The most distinctive feature of this site is a tryptophan, a broad aromatic side chain exposed on a helix of the target, with acidic residues spread around it. The target was an ADP-ribose pyrophosphatase from an unclassified member of the Halobacteriales, and the binder was a 68-residue minibinder. No assay was run: the structures and the effects on binding described here were all computed by models, not measured.

The target sequence was: MSRGTEAVERRLIALRKSYEVPVERETYDLDERGHERALERREWGVVGTARVWVERDGAALLVREVGRPETWGVPGGLVEPDESVVEAGRREVREETGVDCEPFDVAYAHRAVLSPPGDDPDIEELAVAFLGRYRDGDVRPEPGEIRDVAWFRSLPASVRPPADRLGATRL

The starting binder sequence was: MEGYSPSTRKRLMKAFKKKQRIDKASEVGPTPESAKFLSLFKKLNKLALKGKHTEELEKVLEEVLNFN

Predicted starting complex, target first:
């Protein structure tokens, strides 16, 4: 029996009040380190992520993280216990890039089933990708976290999910 | 996290996010600094699970948040 199913369902119900939510599901095998980190996230009440594909005048906002400088990605991060998924998306974009955005749609909601080694139960988490539009703010990479922030009319050479997928349909 | 005020939960979450960042950096190669941080975070985690905002928790939380 999977842990976290009820929390995922509650978040999906909440999203559906404002958005059509295309849901997909995939299982991922965890090693011991991945399992420890997933259990830690559960202890801290963090059971998912939110990312926002922010558009402005035909371009999308991407970031390069200090810790992963070789690829561009969609801004976003962990959903905190006291906030909604959409609130997390807006907050993370503001924190990482300086930009205020308006999420207007859900591109997909990904139910991740994390399967640890041995007999321990699977753990469910939810990763949500929003489509959003630029509203305000000047680009300012988050010190210590974000190496670079830029607007792209076409995908740069090296991206990581979900930028590849979203760029394929949006750009 | 139910046992803490909203502001304390925010601070605890900032500490946890800092831990996530250190975990990413440690995959490339551990340093004496990252090892010190992870040891300090382990202490914070143990205290935070008790659900009480003690002086000991506050001291360790500040050390984590201010770690360079």
């Amino acid at each position: 029996m999977s842990r976290g199913t009820e929390a995922v369902e509650r978040r999906l119900i909440a999203l559906r009040k404002s958005y059509e939510v295309p849901v997909e599901r995939e299982t991922y095998d965890l090693d011991e380190r991945g399992h420890e980190r997933a259990l830690e996230r559960r202890e801290w009440g963090v059971v998912g992520t939110a990312r926002v594909w922010v558009e402005r005048d035909g371009a999308a906002l991407l970031v390069r993280e200090v810790g992963r400088p070789e690829t561009w990605g969609v801004p976003g991060g962990l959903v905190e216990p006291d906030e909604s998924v959409v609130e997390a998306g807006r907050r993370e974009v503001r924190e990482e890039t300086g930009v205020d955005c308006e999420p207007f749609d859900v591109a997909y909601a990904h139910r991740a089933v994390l399967s640890p080694p041995g007999d321990d139960p699977d753990i469910e988490e939810l990763a949500v990708a929003f489509l959003g539009r630029y509203r305000d703010g000047d680009v300012r990479p988050e010190p210590g976290e974000i190496r670079d922030v830029a607007w792209f009319r076409s995908l740069p050479a090296s991206v990581r999910p979900p930028a590849d997928r979203l760029g394929a349909t949006r750009l | 996290m139910e046992g803490y005020s909203p502001s304390t939960r925010k601070r605890l979450m900032k500490a946890f996010k800092k831990k996530q960042r250190i975990d990413k950096a440690s995959e490339v190669g551990p340093t004496p600094e990252s090892a010190k941080f992870l040891s300090l975070f382990k202490k914070l985690n143990k205290l935070a699970l008790k659900g009480k905002h003690t002086e000991e928790l506050e001291k360790v939380l500040e050390e984590v948040l201010n770690f360079n």

The tryptophan is Trp44 of the target. In the starting design, the binder's Met1, Leu12, Phe16, Phe41, Asn45 and Ala48 all lay against it. Helix 1 of the binder also carried a row of basic residues, among them Lys10, Lys17 and Arg21, which formed salt bridges with the target's Glu80, Glu92, Glu95, Glu142 and Glu145. Helix 2 supplied Phe41 and, at the edge, Leu49, which rested on the target's Glu43. This starting design was the first working design, and each variant below was compared with the working design of its moment.

The first substitution was K24R, on helix 1 of the binder, where Lys24 had formed a salt bridge with the target's Glu65. Carrying K24R, the binder was predicted to bind better than the working design. Arg24 kept the salt bridge and also lay along the target's Arg68, despite the like charge. The larger arginine head group probably offered more surface for contact at no cost in charge. K24R was carried forward.

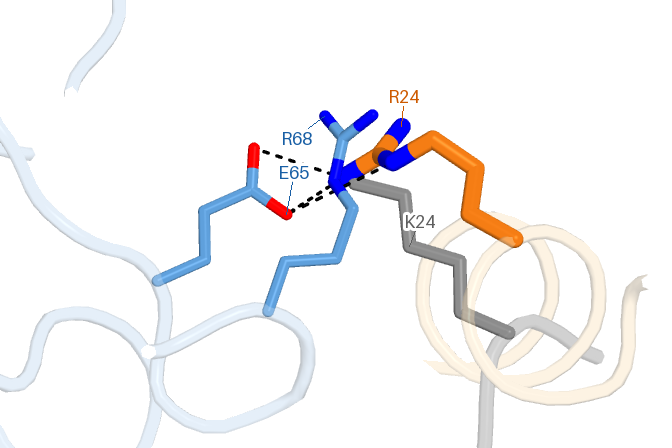
Close-up of K24R with target residues Glu65 and Arg68; the old side chain is gray, the new one orange and the target's residues blue. In every panel, a dashed line is a polar contact in that particular model; only those that persist from model to model count as bonds in the text.

The next variant joined G29R, in the loop between the helices, to F41L on helix 2. Gly29 had only grazed the target's Arg33, whereas Phe41 had rested on the target's Glu40 and Trp44. It was the G29R + F41L variant whose binding was assessed here, and that binding was predicted to be much weaker than that of the working design. Neither new side chain held a lasting contact with the target. Leucine lacks the aromatic ring that had faced Trp44, which may explain part of the loss, but the pair was not separated. Neither change was kept.

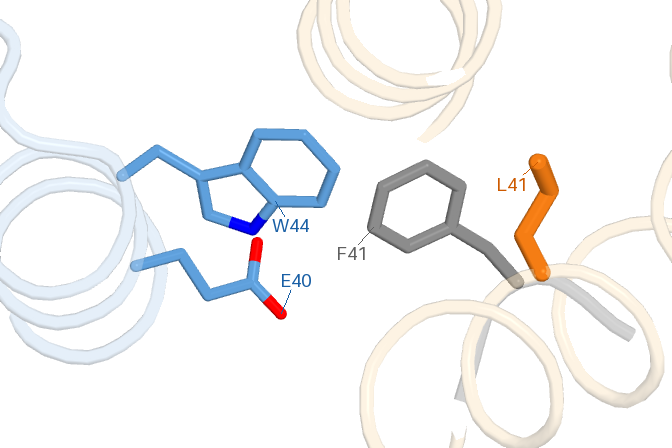
Close-up of F41L with target residues Glu40 and Trp44.

F16L and E33Q were then made together. Phe16, on helix 1, had touched the target's Glu40, Arg41, Trp44, Val46 and Leu78; Glu33, on helix 2, had touched nothing steadily. The F16L + E33Q variant, modelled in complex with the target, was seemingly a stronger binder. Leu16 kept only Trp44 and Leu78, and Gln33 remained without a contact. Salt bridges from the binder's Arg9 to Asp82 and from Lys10 to Glu80 appeared, perhaps because a smaller side chain at position 16 allowed a closer fit nearby. Both substitutions were carried forward.

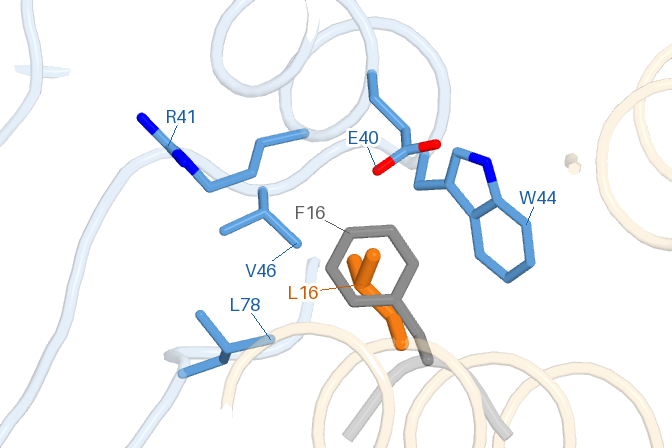
Close-up of F16L with target residues Glu40, Arg41, Trp44, Val46 and Leu78.

K17M + K19E changed two basic residues of helix 1. Lys17 had formed salt bridges with the target's Glu92, Glu95 and Glu96, and Lys19 had paired with Glu40 while lying near Arg37. Carrying K17M + K19E, the binder was predicted to bind far worse than the working design. Met17 settled on the target's Gly77 and Leu78, while Glu19 faced Glu40 with the same charge. Losing positive charge beside an acidic surface is the likely reason, though the two shares cannot be divided. The variant was set aside.

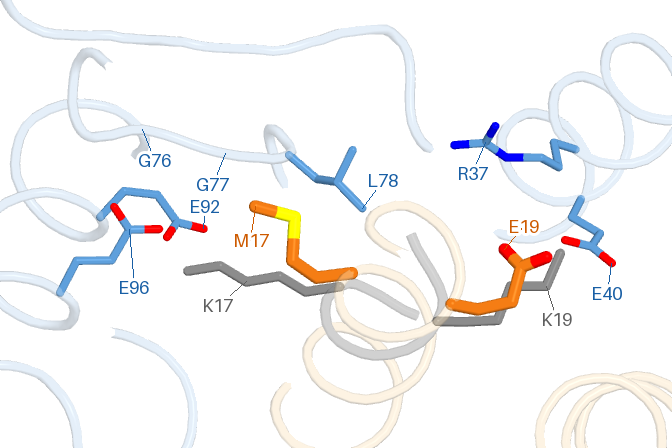
Close-up of K17M and K19E with target residues Arg37, Glu40, Gly76, Gly77, Leu78, Glu92 and Glu96.

F41L returned, this time with L49N, also on helix 2. Phe41 had covered the target's Glu40 and Trp44, and Leu49 had rested on Glu43. It was the F41L + L49N variant whose binding was assessed, and that binding was predicted to be much weaker than that of the working design. The model could not place this complex with confidence, so no new contacts can be read. Loss of aromatic and nonpolar surface is a plausible cause, but neither substitution can be blamed alone. Both were dropped.

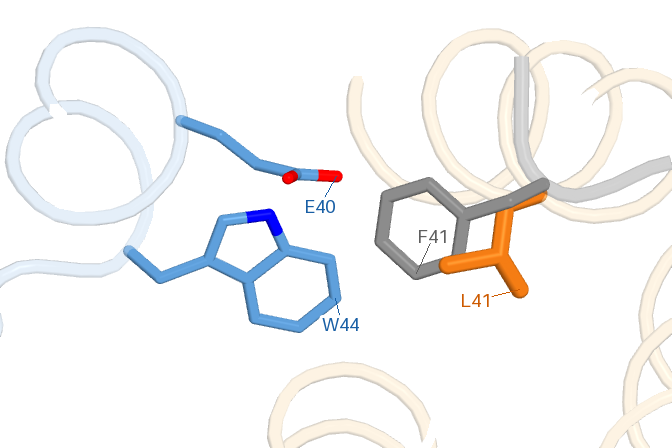
Close-up of F41L with target residues Glu40 and Trp44.

L16S + A25G trimmed two side chains on helix 1. Leu16 had lain against the target's Trp44 and Leu78, and Ala25 against Gly67. The L16S + A25G variant, modelled in complex with the target, was seemingly a far weaker binder. Ser16 still met Trp44 but no longer Leu78, and Gly25 had no lasting contact. A small polar serine probably suits this nonpolar patch poorly, although A25G may have contributed. The working design stood.

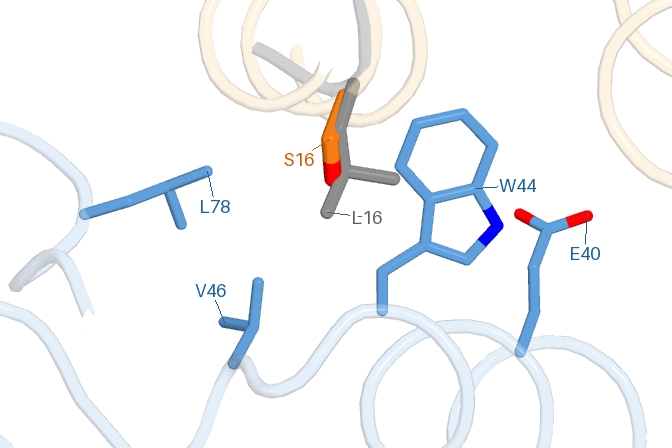
Close-up of L16S with target residues Glu40, Trp44, Val46 and Leu78.

K17Y was made alone, replacing the lysine that bridged to the target's Glu92, Glu95 and Glu96. Carrying K17Y, the binder was predicted to bind far worse than the working design. Tyr17 gained several contacts, with hydrogen bonds to Arg91, Glu92 and the backbone of Leu78, yet it formed no salt bridge. The missing positive charge is the likeliest reason, and here no second substitution clouds the result. Lys17 was retained.

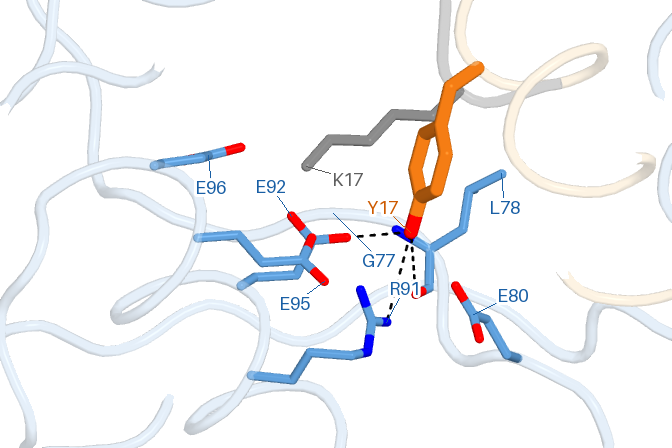
Close-up of K17Y with target residues Gly77, Leu78, Glu80, Arg91, Glu92, Glu95 and Glu96.

F41R + L44W altered two helix 2 residues that had both rested on the target's Trp44, Phe41 also touching Glu40. It was the F41R + L44W variant whose binding was assessed, and that binding was predicted to be much weaker than that of the working design. Arg41 came only marginally near the target's Glu36. The binder's new Trp44 lay against the target's Trp44 and hydrogen-bonded to its Glu40. That added aromatic contact evidently did not make up for the rest, and the loss of Phe41's ring may be why. Neither substitution was kept.

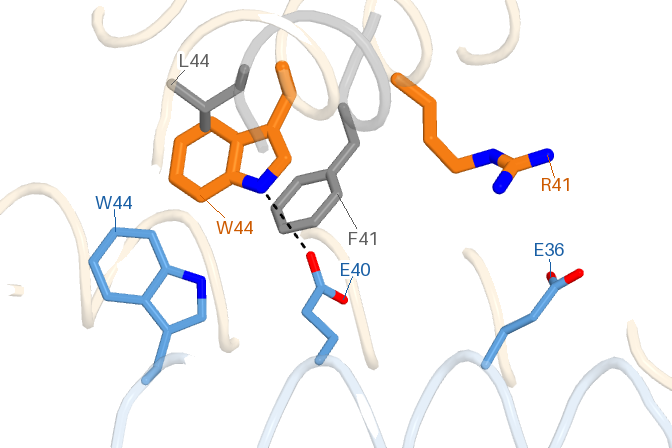
Close-up of F41R and L44W with target residues Glu36, Glu40 and Trp44.

Q20M + E27D came next, both on helix 1. Gln20 had touched the target's Leu78, and Glu27 had no steady partner in the working design. The Q20M + E27D variant, modelled in complex with the target, was seemingly a stronger binder. Met20 lay against both Arg41 and Leu78, and Asp27 formed a salt bridge with Arg37. A nonpolar side chain beside Leu78 and an acid beside an arginine are both sensible matches, though their shares are unknown. Both were carried forward.

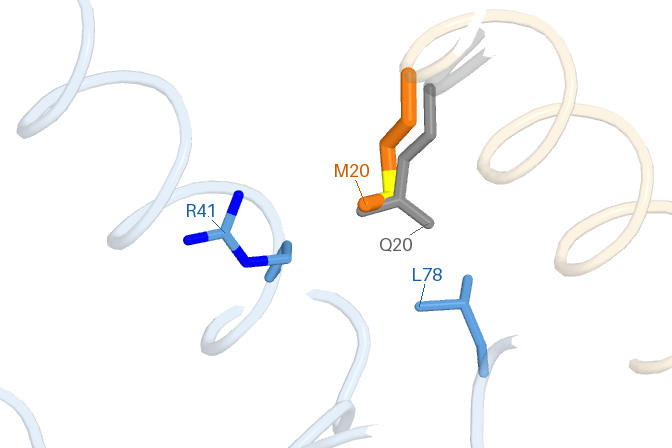
Close-up of Q20M with target residues Arg41 and Leu78.

K19F + A48L placed larger nonpolar side chains on each helix. Lys19 had formed a salt bridge with the target's Glu40, and Ala48, on helix 2, had rested on Trp44. Carrying K19F + A48L, the binder was predicted to bind far worse than the working design. The complex was not modelled confidently enough to show new contacts. Phenylalanine cannot replace lysine's charge, and leucine may be too bulky at position 48; the test does not tell which mattered. The variant was discarded.

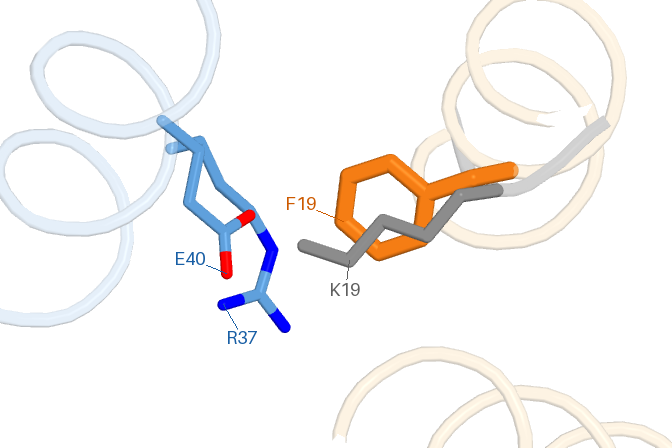
Close-up of K19F with target residues Arg37 and Glu40.

L12S + L16F changed two helix 1 leucines that had rested on the target's Trp44, Leu16 also reaching Leu78. It was the L12S + L16F variant whose binding was assessed, and that binding was predicted to be much weaker than that of the working design. Ser12 still met Trp44, and Phe16 touched Glu40, Arg41, Trp44 and Leu78. More contacts at position 16 therefore did not rescue the variant; a polar serine against tryptophan may have cost more. Both leucines stayed.

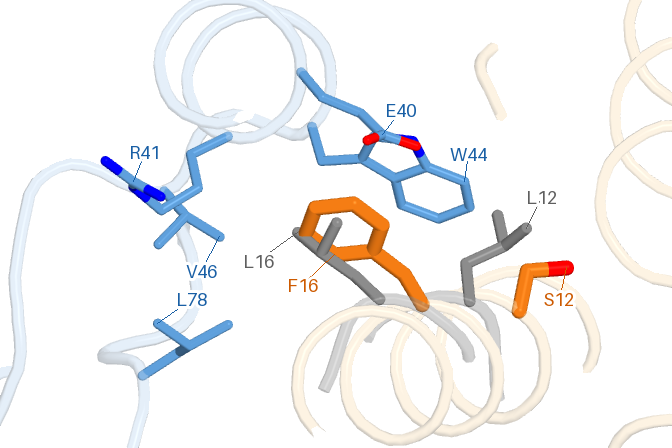
Close-up of L12S and L16F with target residues Glu40, Arg41, Trp44, Val46 and Leu78.

R9A + D27L removed two charges from helix 1: Arg9 had bridged to the target's Asp82, and Asp27 to Arg37. The R9A + D27L variant, modelled in complex with the target, was seemingly a weaker binder. Neither Ala9 nor Leu27 held a steady contact, so the loss of two salt bridges is the natural inference. The working design was unchanged.

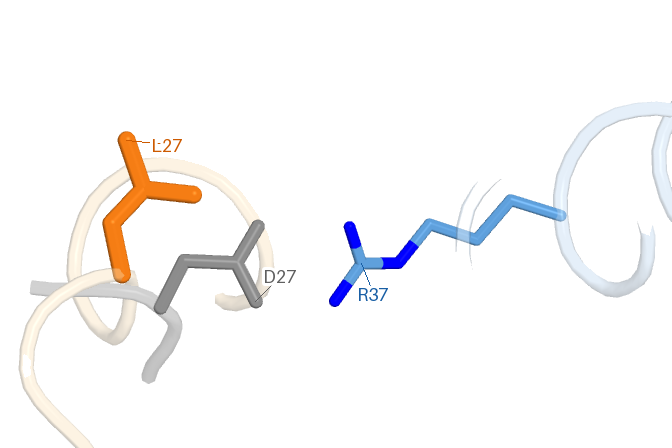
Close-up of D27L with target residue Arg37.

L49P was a single substitution within helix 2, at the leucine resting on the target's Glu43. Carrying L49P, the binder was predicted to bind far worse than the working design. No trustworthy placement emerged from the model. Proline commonly disrupts helices, which probably matters more here than the lost side chain. Leu49 was kept.

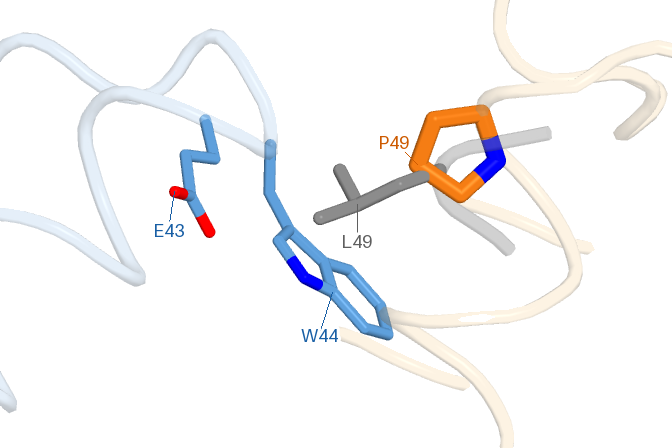
Close-up of L49P, laid onto the earlier design's pose, with target residues Glu43 and Trp44.

K10Y + L16Y put two tyrosines on helix 1. Lys10 had bridged to the target's Glu80, near Arg91, and Leu16 had touched Trp44 and Leu78. It was the K10Y + L16Y variant whose binding was assessed, and that binding was predicted to be much weaker than that of the working design. The binder shifted on the target: Tyr10 lost steady contact, and Tyr16 met Glu40, Arg41 and Val46 instead. Lost charge at position 10 and added bulk at position 16 could each have contributed. Neither tyrosine was kept.

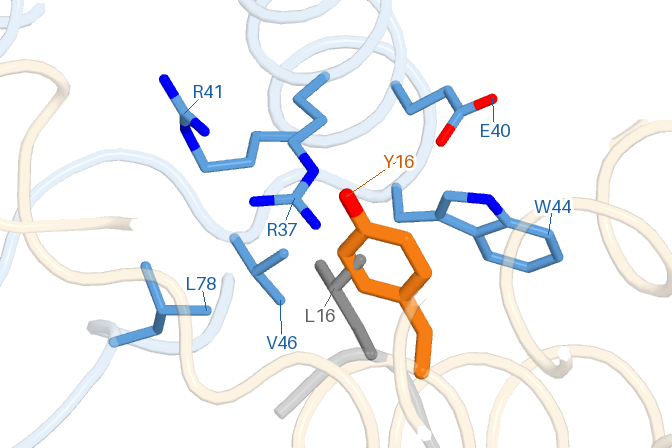
Close-up of L16Y with target residues Arg37, Glu40, Arg41, Trp44, Val46 and Leu78.

F41Y + L49V made two modest changes on helix 2, where Phe41 had covered the target's Glu40 and Trp44, and Leu49 had rested on Glu43. The F41Y + L49V variant, modelled in complex with the target, was seemingly a far weaker binder. Val49 still lay on Glu43, but Tyr41 only skimmed its old partners. The added hydroxyl may fit poorly there, although L49V was never tested apart. The pair was rejected.

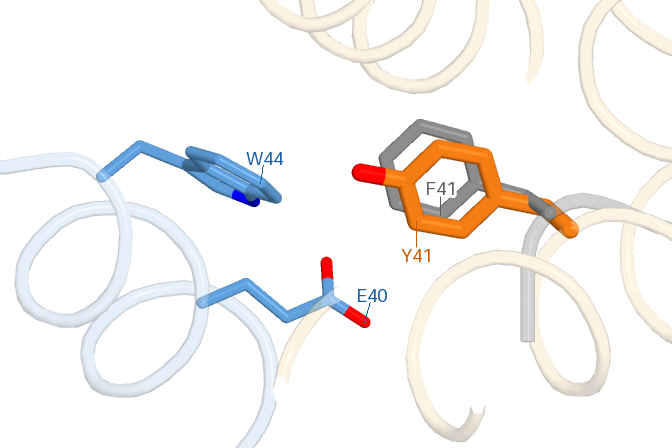
Close-up of F41Y with target residues Glu40 and Trp44.

K10H + L49N replaced the lysine that bridged to the target's Glu80 and the leucine that rested on Glu43. Carrying K10H + L49N, the binder was predicted to bind about as well as the working design. His10 hydrogen-bonded to Glu80 and Glu95, and Asn49 to Glu43. These polar contacts may have offset what was lost. With no gain predicted, the substitutions were not carried forward.

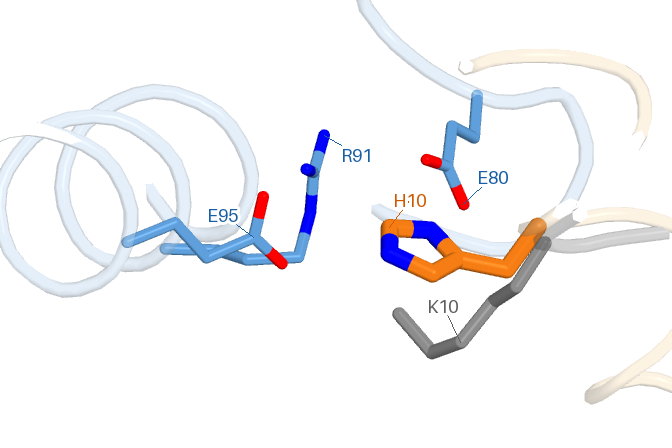
Close-up of K10H with target residues Glu80, Arg91 and Glu95.

L49F, made alone on helix 2, enlarged the side chain resting on the target's Glu43. It was the L49F variant whose binding was assessed, and that binding was predicted to be weaker than that of the working design. Phe49 still lay on Glu43, while the binder's Leu16 exchanged Leu78 for Val46. The extra bulk may have disturbed the fit, but the contacts do not settle the matter. Leu49 remained.

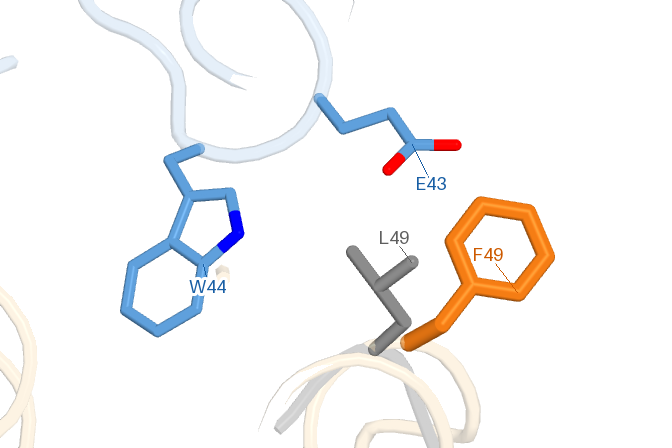
Close-up of L49F with target residues Glu43 and Trp44.

F41I + A48K altered two helix 2 residues that had faced the target's Trp44, Phe41 also touching Glu40. The F41I + A48K variant, modelled in complex with the target, was seemingly a far weaker binder. Again no dependable pose was available. Isoleucine has no aromatic ring and lysine adds bulk and charge near Trp44; either could be responsible. The working design kept both original residues.

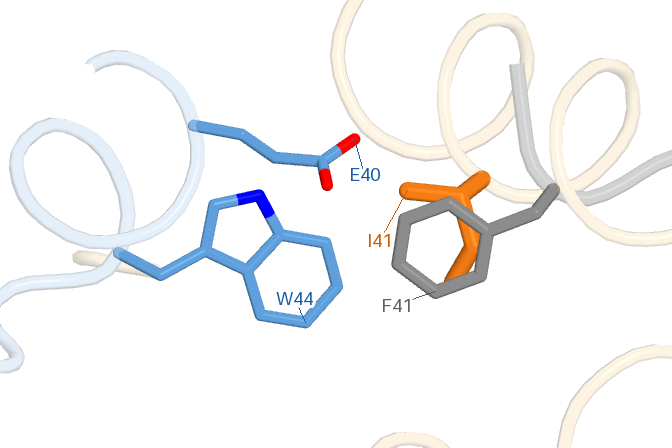
Close-up of F41I, laid onto the earlier design's pose, with target residues Glu40 and Trp44.

The best design overall was therefore the one holding K24R, F16L, E33Q, Q20M and E27D, predicted to bind much more strongly than the starting design. Its sequence was: MEGYSPSTRKRLMKALKKKMRIDRASDVGPTPQSAKFLSLFKKLNKLALKGKHTEELEKVLEEVLNFN

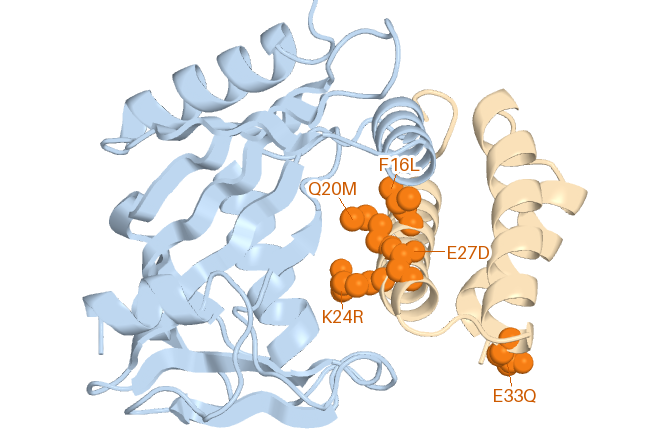
The whole final complex, with the target pale blue, the binder pale orange and the side chains that differ from the start shown as orange spheres.

Taken together, the predictions favored a binder that covers the target's Trp44 with nonpolar side chains and meets the surrounding charges with opposite ones. At position 41 they favored phenylalanine: leucine, isoleucine, tyrosine and arginine all accompanied large predicted losses, though always alongside another substitution. At position 16 leucine looked preferable to phenylalanine, tyrosine or serine, with the same reservation. Lysine at position 17 had the clearest support, since tyrosine alone was predicted to be costly despite its new contacts. Lys19 beside Glu40, and Arg9 beside Asp82, also appeared worth keeping, on less isolated evidence. Arg24 was supported on its own; Met20 beside Leu78 and Asp27 beside Arg37 were supported as a pair. Position 10 seemed to accept lysine or histidine near Glu80, while position 49 favored leucine, perhaps tolerated asparagine, and suited neither proline nor phenylalanine. The predictions advised against removing positive charge opposite the acidic residues, against placing polar groups on the nonpolar patch around Trp44 and Leu78, and against judging a substitution by its number of contacts alone.